Editing a minibinder against RaiA

The target is the ribosome-associated translation inhibitor RaiA from the Parcubacteria group.

Target sequence: MRTSIKTTRLILTSAISDYIDKKITDIEKFVDKEDQSAAVHVEIEKTTAHHHAGDIFRAEINLHIAGKDFRAEATKEDLYAALDEIKDEIIRELSSHKTKKQTLIKKGGRLIKSRLRGLSQE

Starting binder sequence: MTLREAFQRLYDEFGFSPERRARAQRLFDEGARNGGYDDRDKDRDAWYMVDRYAMTGLITRAQAREALAFARRLLAQ

Backbone model:
């Protein structure tokens, strides 16, 4: 999957880059491997807000697969936590999309079974 | 040695105050719960945790190099 990372007001350390790649690998498990157009764009940012609690970080992910776009965003006092959350949210979105298709197929199949069972009871 | 045990020794070695230690432990627990840190790839997980500590200001970037080397030495045993 093609990957890009944009940073604003923070240094993209090799640890952060590797962590992002790890999260993308988790997301790829939910992506059709035959989709050569699949792309992911990650943005990470240290916000300008500063409080006694320290810096606030924002992470955003935009995923393009099979002509569809999925987006997630999180803002946390810990960039790694923000990355975890956007990964989990994207996976939930992908799983919901896949489950919606599976539910429609199962509903169709269940409906067919119900009609057949109804006939045999008559 | 578990990743958690190595970091307990790291906090001692680097003289973490009770407040800093509590904050560091909170970040460790969050990483373990959400990030999937486990004992299978402790070297890589130590790397992430030390960078997390540097980014949040618990340690300096200069201290991060030393802290990572310390943690990795313990984990290699």
């Amino acid at each position: 999957m093609r990957t890009s990372i944009k940073t604003t007001r923070l240094i993209l350390t090799s640890a952060i880059s590797d962590y992002i790649d790890k999260k993308i690998t988790d997301i790829e498990k939910f992506v059709d491997k035959e989709d050569q157009s699949a792309a992911v764009h990650v943005e990470i940012e240290k916000t300008t807000a500063h409080h006694h609690a320290g810096d606030i970080f924002r992470a955003e992910i935009n995923l393009h697969i099979a002509g569809k776009d999925f987006r997630a965003e999180a803002t946390k006092e810990d960039l790694y936590a923000a990355l975890d959350e956007i990964k989990d949210e994207i996976i939930r979105e992908l799983s919901s999309h896949k489950t919606k298709k599976q539910t429609l197929i199962k509903k169709g199949g269940r409906l067919i079974k119900s009609r057949l069972r109804g006939l045999s009871q008559e | 040695m578990t990743l958690r045990e190595a970091f307990q020794r790291l906090y001692d070695e680097f003289g973490f105050s009770p407040e800093r230690r509590a904050r560091a432990q909170r970040l460790f627990d969050e990483g373990a719960r959400n990030g999937g840190y486990d004992d299978r790839d402790k070297d890589r997980d130590a790397w992430y945790m030390v960078d997390r500590y540097a980014m949040t200001g618990l340690i300096t970037r200069a201290q991060a190099r030393e802290a990572l080397a310390f943690a990795r030495r313990l984990l290699a045993q």

All structures and effects here are computed, not measured, and come from comparing predicted interfaces.

Candidate 1 carries G31→A, G35→S and M55→L. The bottom line on these edits is improved predicted binding. In the binder's loop, G35 only grazes the target, whereas S35 hydrogen bonds to target Y19 and D84. On binder helix 3, L55 keeps methionine's contacts with target F57 and L79 but loses I16 and Y80. A31 makes no steady contact. The new hydrogen bonds are a plausible source of the gain, though the edits are not tested separately. This becomes the parent sequence.

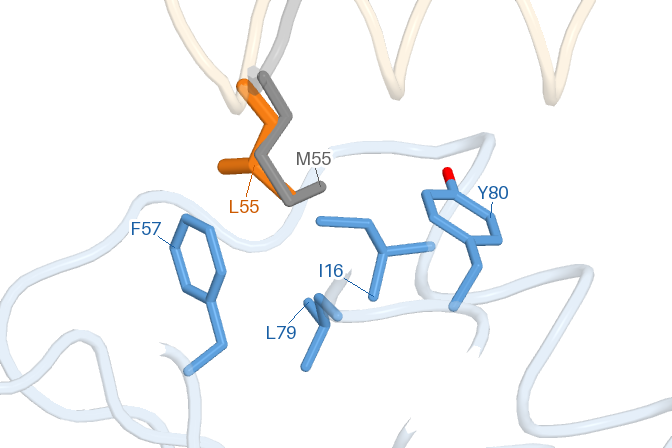
M55→L beside target I16, F57, L79 and Y80, with the old side chain in gray, the new one in orange and target residues in blue. Throughout, dashed lines are the polar contacts of just the one model drawn; a bond that most other predictions lack is treated as absent in the text.

Candidate 2 carries E13→A and A32→V. Following these edits, the complex is predicted to be more stable. The positions lie in binder helices 1 and 2, and neither touches the target steadily before or after, so the contacts do not explain the gain. Both edits join the parent sequence.

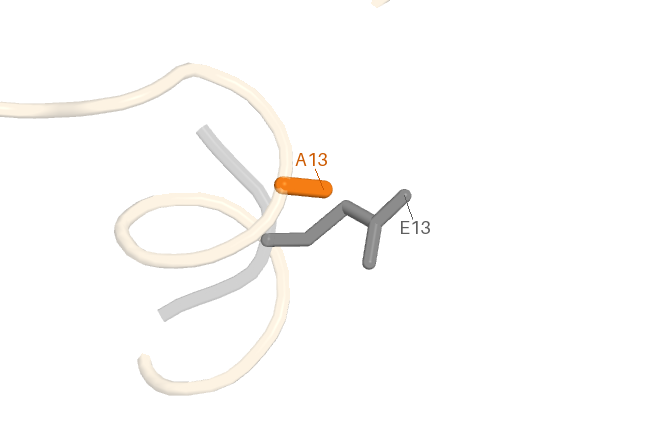
E13→A, with no target residue near enough to draw.

Candidate 3 carries N34→G and L55→M. The model estimates that this pair diminishes binding. M55 reaches target I16 again while keeping F57 and L79. In the loop, N34 brushes target A81 and D84, and G34 brushes only D84. Since methionine adds contact, the likelier cost is the glycine, which may loosen the loop, but that is an inference. The parent sequence stays.

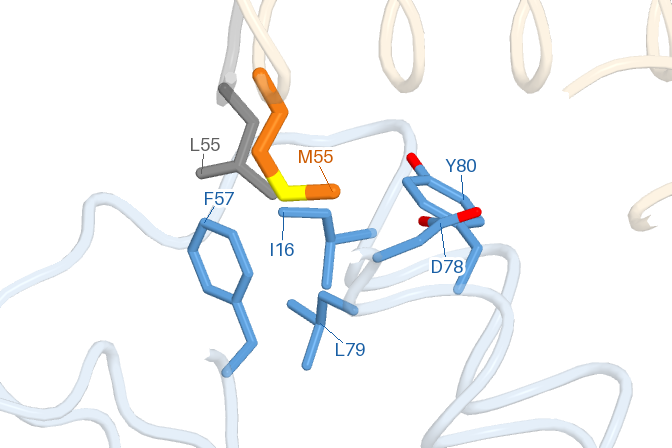
L55→M among target I16, F57, D78, L79 and Y80.

Candidate 4 carries A31→N, R44→K and L55→I. Once these are in the sequence, affinity is expected to be far lower. The model cannot place the binder with confidence, leaving only the old contacts to reason from. On helix 3, R44 forms a salt bridge with target D18, and lysine keeps the charge but has less reach. Isoleucine branches close to the backbone and may fit target F57 and L79 poorly. A31 only skims target D78. None of the edits is kept.

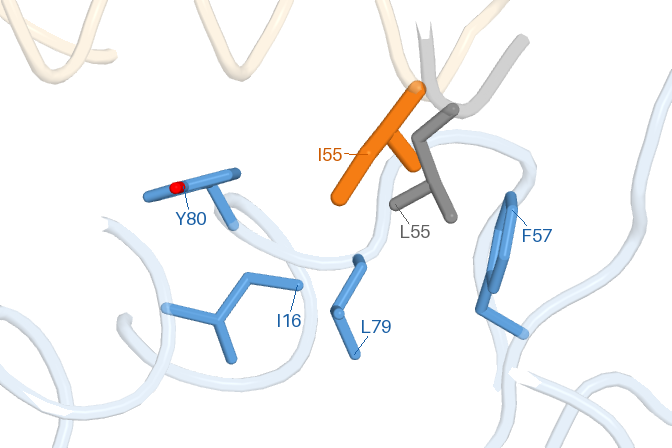
L55→I near target I16, F57, L79 and Y80.

Candidate 5 carries A31→G, R52→L and L55→T. This variant is predicted to be a much worse binder than the parent sequence, and has no reliable pose. R52, on helix 3, pairs with target D78 and lies against target Y80, and leucine cannot supply that salt bridge. Threonine puts a small polar group where L55 meets hydrophobic side chains, while glycine may weaken helix 2. Any of these could contribute, and all are dropped.

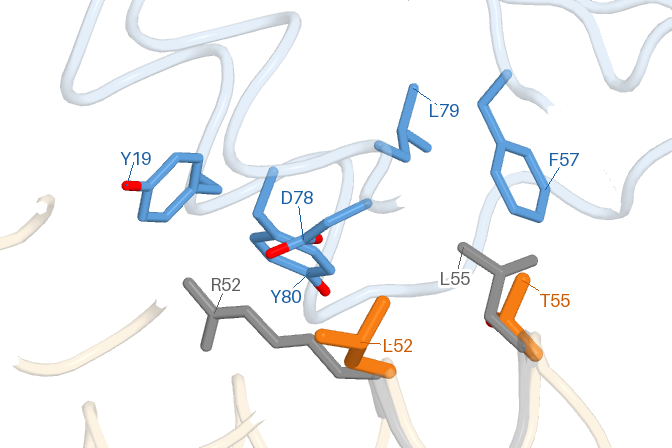
L55→T and R52→L, laid onto the parent's pose, with target Y19, F57, D78, L79 and Y80.

Candidate 6 carries A31→G, W47→D and Y48→Q. These edits make predicted binding far weaker, and the binder's position becomes uncertain. In the parent, helix 3 rests W47 on target S14, A15 and D18, while Y48 hydrogen bonds to target D18 and packs against Y19 and Y80. Removing both rings probably strips away much of the buried surface, and D47 would bring a negative charge close to target D18. The parent sequence stays.

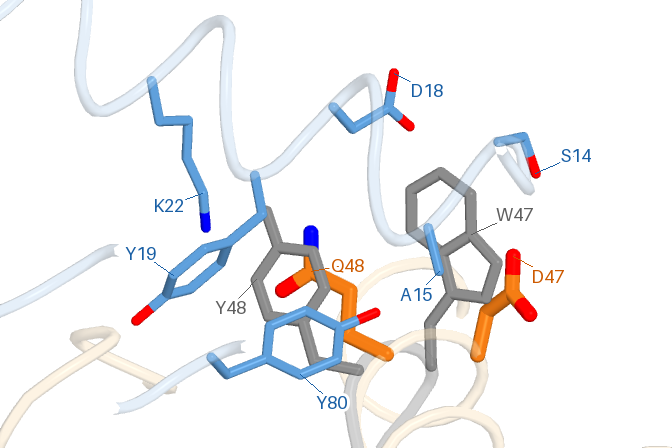
W47→D and Y48→Q with target S14, A15, D18, Y19, K22 and Y80.

Candidate 7 carries R44→M, W47→R and L55→Y. The bottom line is much poorer predicted binding, with no dependable placement. Methionine cannot form the salt bridge to target D18. Arginine at 47 might pair with that aspartate, but lacks tryptophan's broad face for target S14 and A15. Tyrosine may be too bulky for the space by target F57 and L79. The edits are discarded.

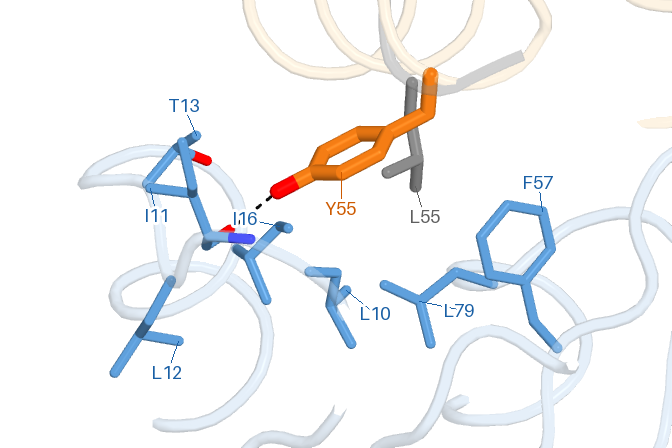
L55→Y with target L10, I11, L12, T13, I16, F57 and L79.

Candidate 8 carries D51→V and L55→F. Following these edits, the modelled complex is far less stable and has no convincing pose. D51, on helix 3, hydrogen bonds to target T13 and Y80 and also touches A15. A valine side chain can make neither bond, and phenylalanine at 55 may crowd the neighboring hydrophobic patch. Neither is kept.

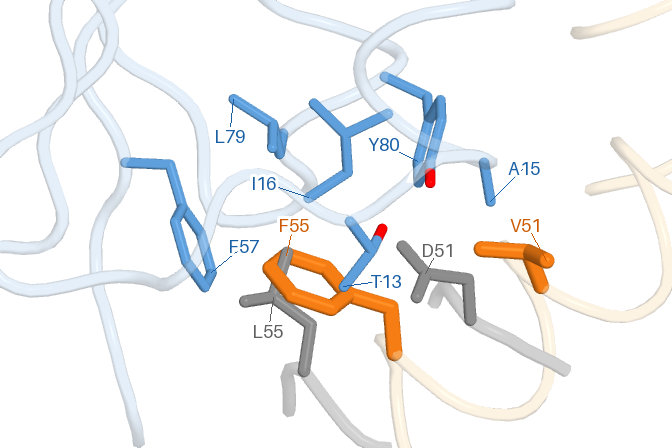
D51→V and L55→F with target T13, A15, I16, F57, L79 and Y80.

Candidate 9 carries D45→E, L55→M and T56→V, all on helix 3. The model estimates that they boost binding. M55 adds target I16 to its contacts with F57 and L79. T56 only grazes target F57 and E77, whereas the similarly shaped but nonpolar V56 packs against the F57 ring. E45 has no steady partner. The binder's loop also gains hydrogen bonds, from S35 to target D88 and from the G36 backbone to target D84, and R44 now leans on target K22. Fuller hydrophobic packing and a better seated loop may both help. This becomes the parent sequence.

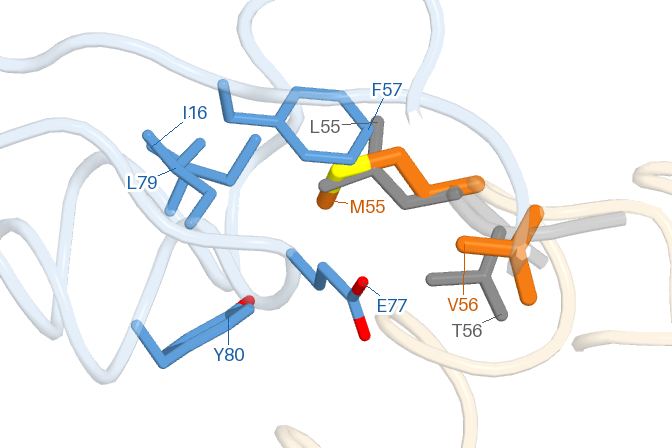
L55→M and T56→V with target I16, F57, E77, L79 and Y80.

Candidate 10 carries S35→G, Y48→F and R52→K. With these in the sequence, affinity is expected to be far lower. F48 still packs on target A15, Y19 and Y80, but has no hydroxyl to bond with D18. G35 loses the bond to target D88, and the G36 bond to target D84 goes too. K52 preserves the salt bridge with target D78, and E45 gains one with target K22. The lost hydrogen bonds seem to outweigh that gain. The parent sequence stays.

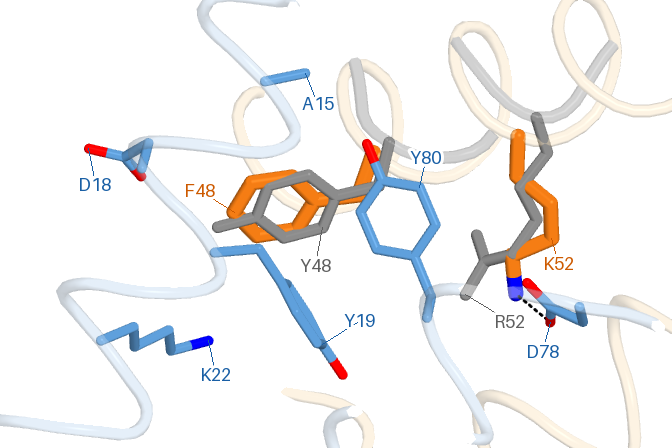
Y48→F and R52→K with target A15, D18, Y19, K22, D78 and Y80.

Candidate 11 carries R26→W, R44→S and D51→F. This variant is predicted to bind much worse than the parent sequence, and cannot be positioned reliably. R26, on helix 2, has no steady contact to lose. Serine removes the charge that pairs with target D18, and phenylalanine puts a large nonpolar ring where D51 bonds to target T13 and Y80. Losing both polar anchors is a likely cause. The edits are dropped.

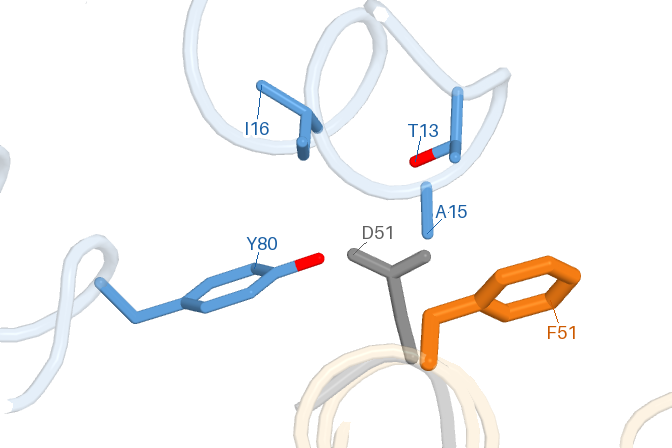
D51→F, laid onto the parent's pose, with target T13, A15, I16 and Y80.

Candidate 12 carries R26→Y, N34→M and Y48→F. These edits make modelled binding far weaker. In the parent, N34 hydrogen bonds to target D78 and touches A81. M34 trades that bond for packing on target Y80, A81 and D84. F48 adds contact with target K22 but loses the D18 bond, and Y26 finds no steady partner. Binder L27 and V56 also lose their contacts. The added packing appears not to replace the hydrogen bonds, and the parent sequence stays.

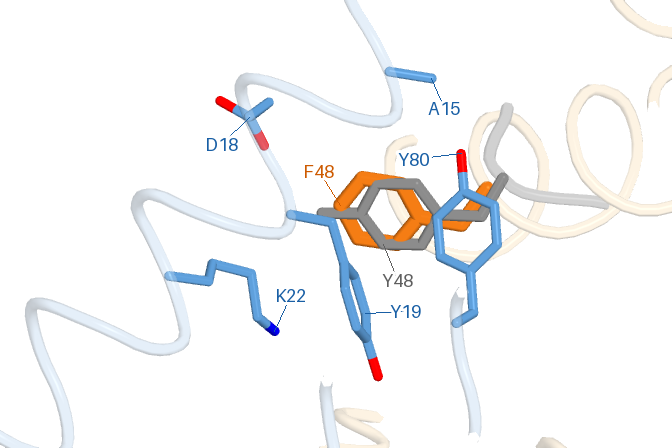
Y48→F with target A15, D18, Y19, K22 and Y80.

Candidate 13 carries L27→I, V56→A and R61→S. The bottom line is that predicted binding is about the same. On helix 2, I27 loses leucine's contact with target D78. A56 no longer reaches target F57, and S61, on helix 4, gives up a faint touch on target T13. M55 exchanges target L79 for Y80. The lost contacts seem dispensable, which cautions against crediting V56 alone for the gain in candidate 9. The parent sequence is retained.

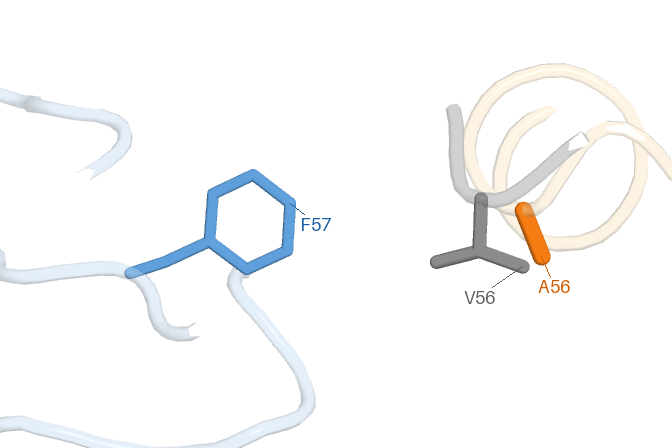
V56→A beside target F57.

Candidate 14 carries R44→M and D51→L. Following these edits, the complex is predicted to be far less stable, with no trustworthy pose. Both replacements are roughly the right size but lack charge, so they cannot maintain the R44 salt bridge to target D18 or the D51 hydrogen bonds to target T13 and Y80. This suggests that filling the space is not enough at one or both positions. Neither edit is kept.

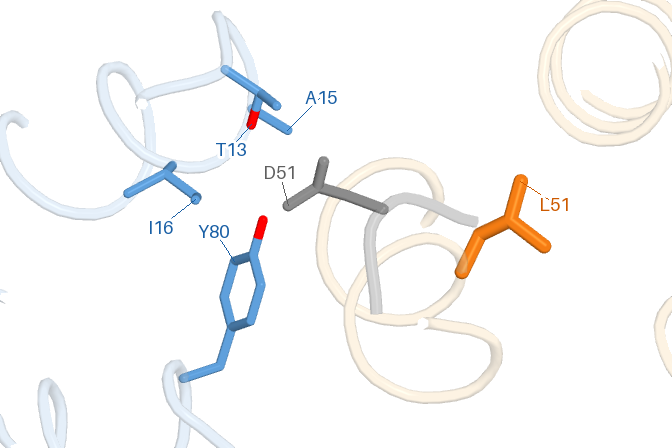
D51→L, laid onto the parent's pose, with target T13, A15, I16 and Y80.

Candidate 15 carries G36→F and Y48→F. The model estimates that they greatly diminish binding. F36 only skims target Y19, K22 and K23, and the loop loses its bonds to target D84 and D88, perhaps because it needs glycine's flexibility there. F48 packs widely but again cannot bond to target D18. Every Y48→F variant fares badly, but each also alters the loop, so the hydroxyl's own worth remains unresolved. The parent sequence stays.

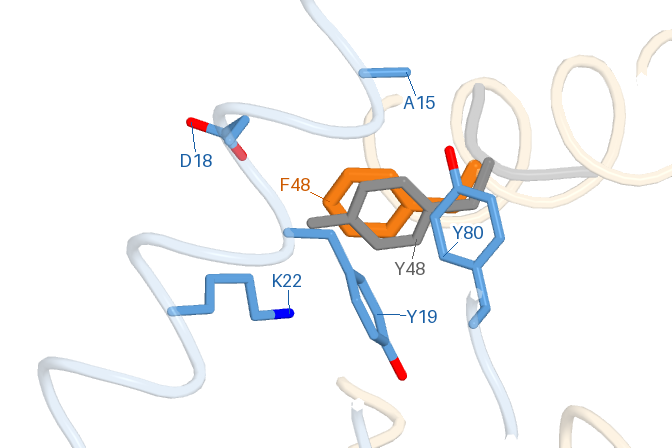
Y48→F alongside target A15, D18, Y19, K22 and Y80.

Candidate 16 carries Y48→W, D51→V and V56→F. Once these are in, affinity is expected to be far lower, and the model finds no secure placement. Tryptophan removes the hydroxyl that bonds to target D18, and valine removes the bonds to target T13 and Y80. The larger rings at 48 and 56 may also crowd the interface. All three are discarded.

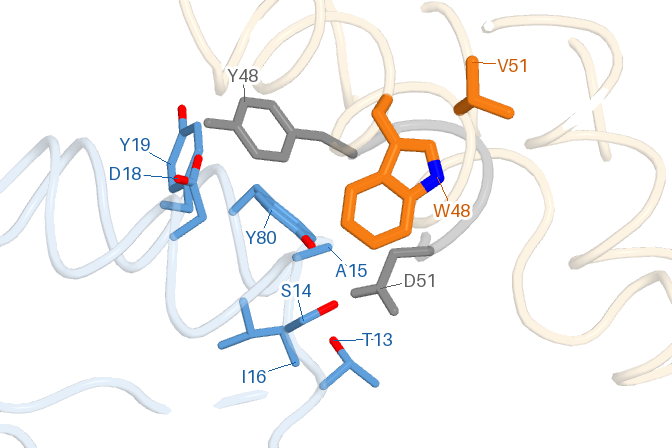
Y48→W and D51→V, laid onto the parent's pose, with target T13, S14, A15, I16, D18, Y19 and Y80.

The best design is candidate 9, which has a confidently modelled interface and is predicted to bind far better than the start. It carries E13→A, G31→A, A32→V, G35→S, D45→E and T56→V, with position 55 back at methionine.

Final binder sequence: MTLREAFQRLYDAFGFSPERRARAQRLFDEAVRNSGYDDRDKDREAWYMVDRYAMVGLITRAQAREALAFARRLLAQ

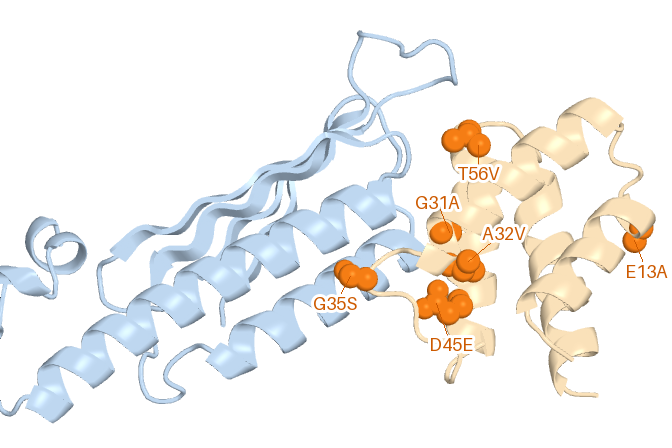
The final complex, with the target in pale blue, the binder in pale orange and side chains that differ from the start as orange spheres.

The predictions favor a binder whose helix 3 combines aromatic packing with well-placed polar groups, though edits were always tested in combination. Binder W47 covers target S14, A15 and D18, and Y48 packs on target A15, Y19 and Y80 while bonding to D18. Positive side chains at binder 44 and 52 pair with target D18 and D78, and binder D51 hydrogen bonds to target T13 and Y80. Position 55 suits a flexible hydrophobic residue, methionine or leucine, against target F57 and L79. In the binder's loop, the predictions favor N34, S35 and G36, which bond to target D78, D88 and D84 respectively. Positions 27, 56 and 61 appear more forgiving.

The changes to avoid are those seen in variants with much weaker predicted binding: nonpolar residues at 51, loss of arginine at 44, loss of charge at 52, replacement of W47 or Y48, aromatic or beta-branched residues at 55, and loop edits that give up hydrogen bonds.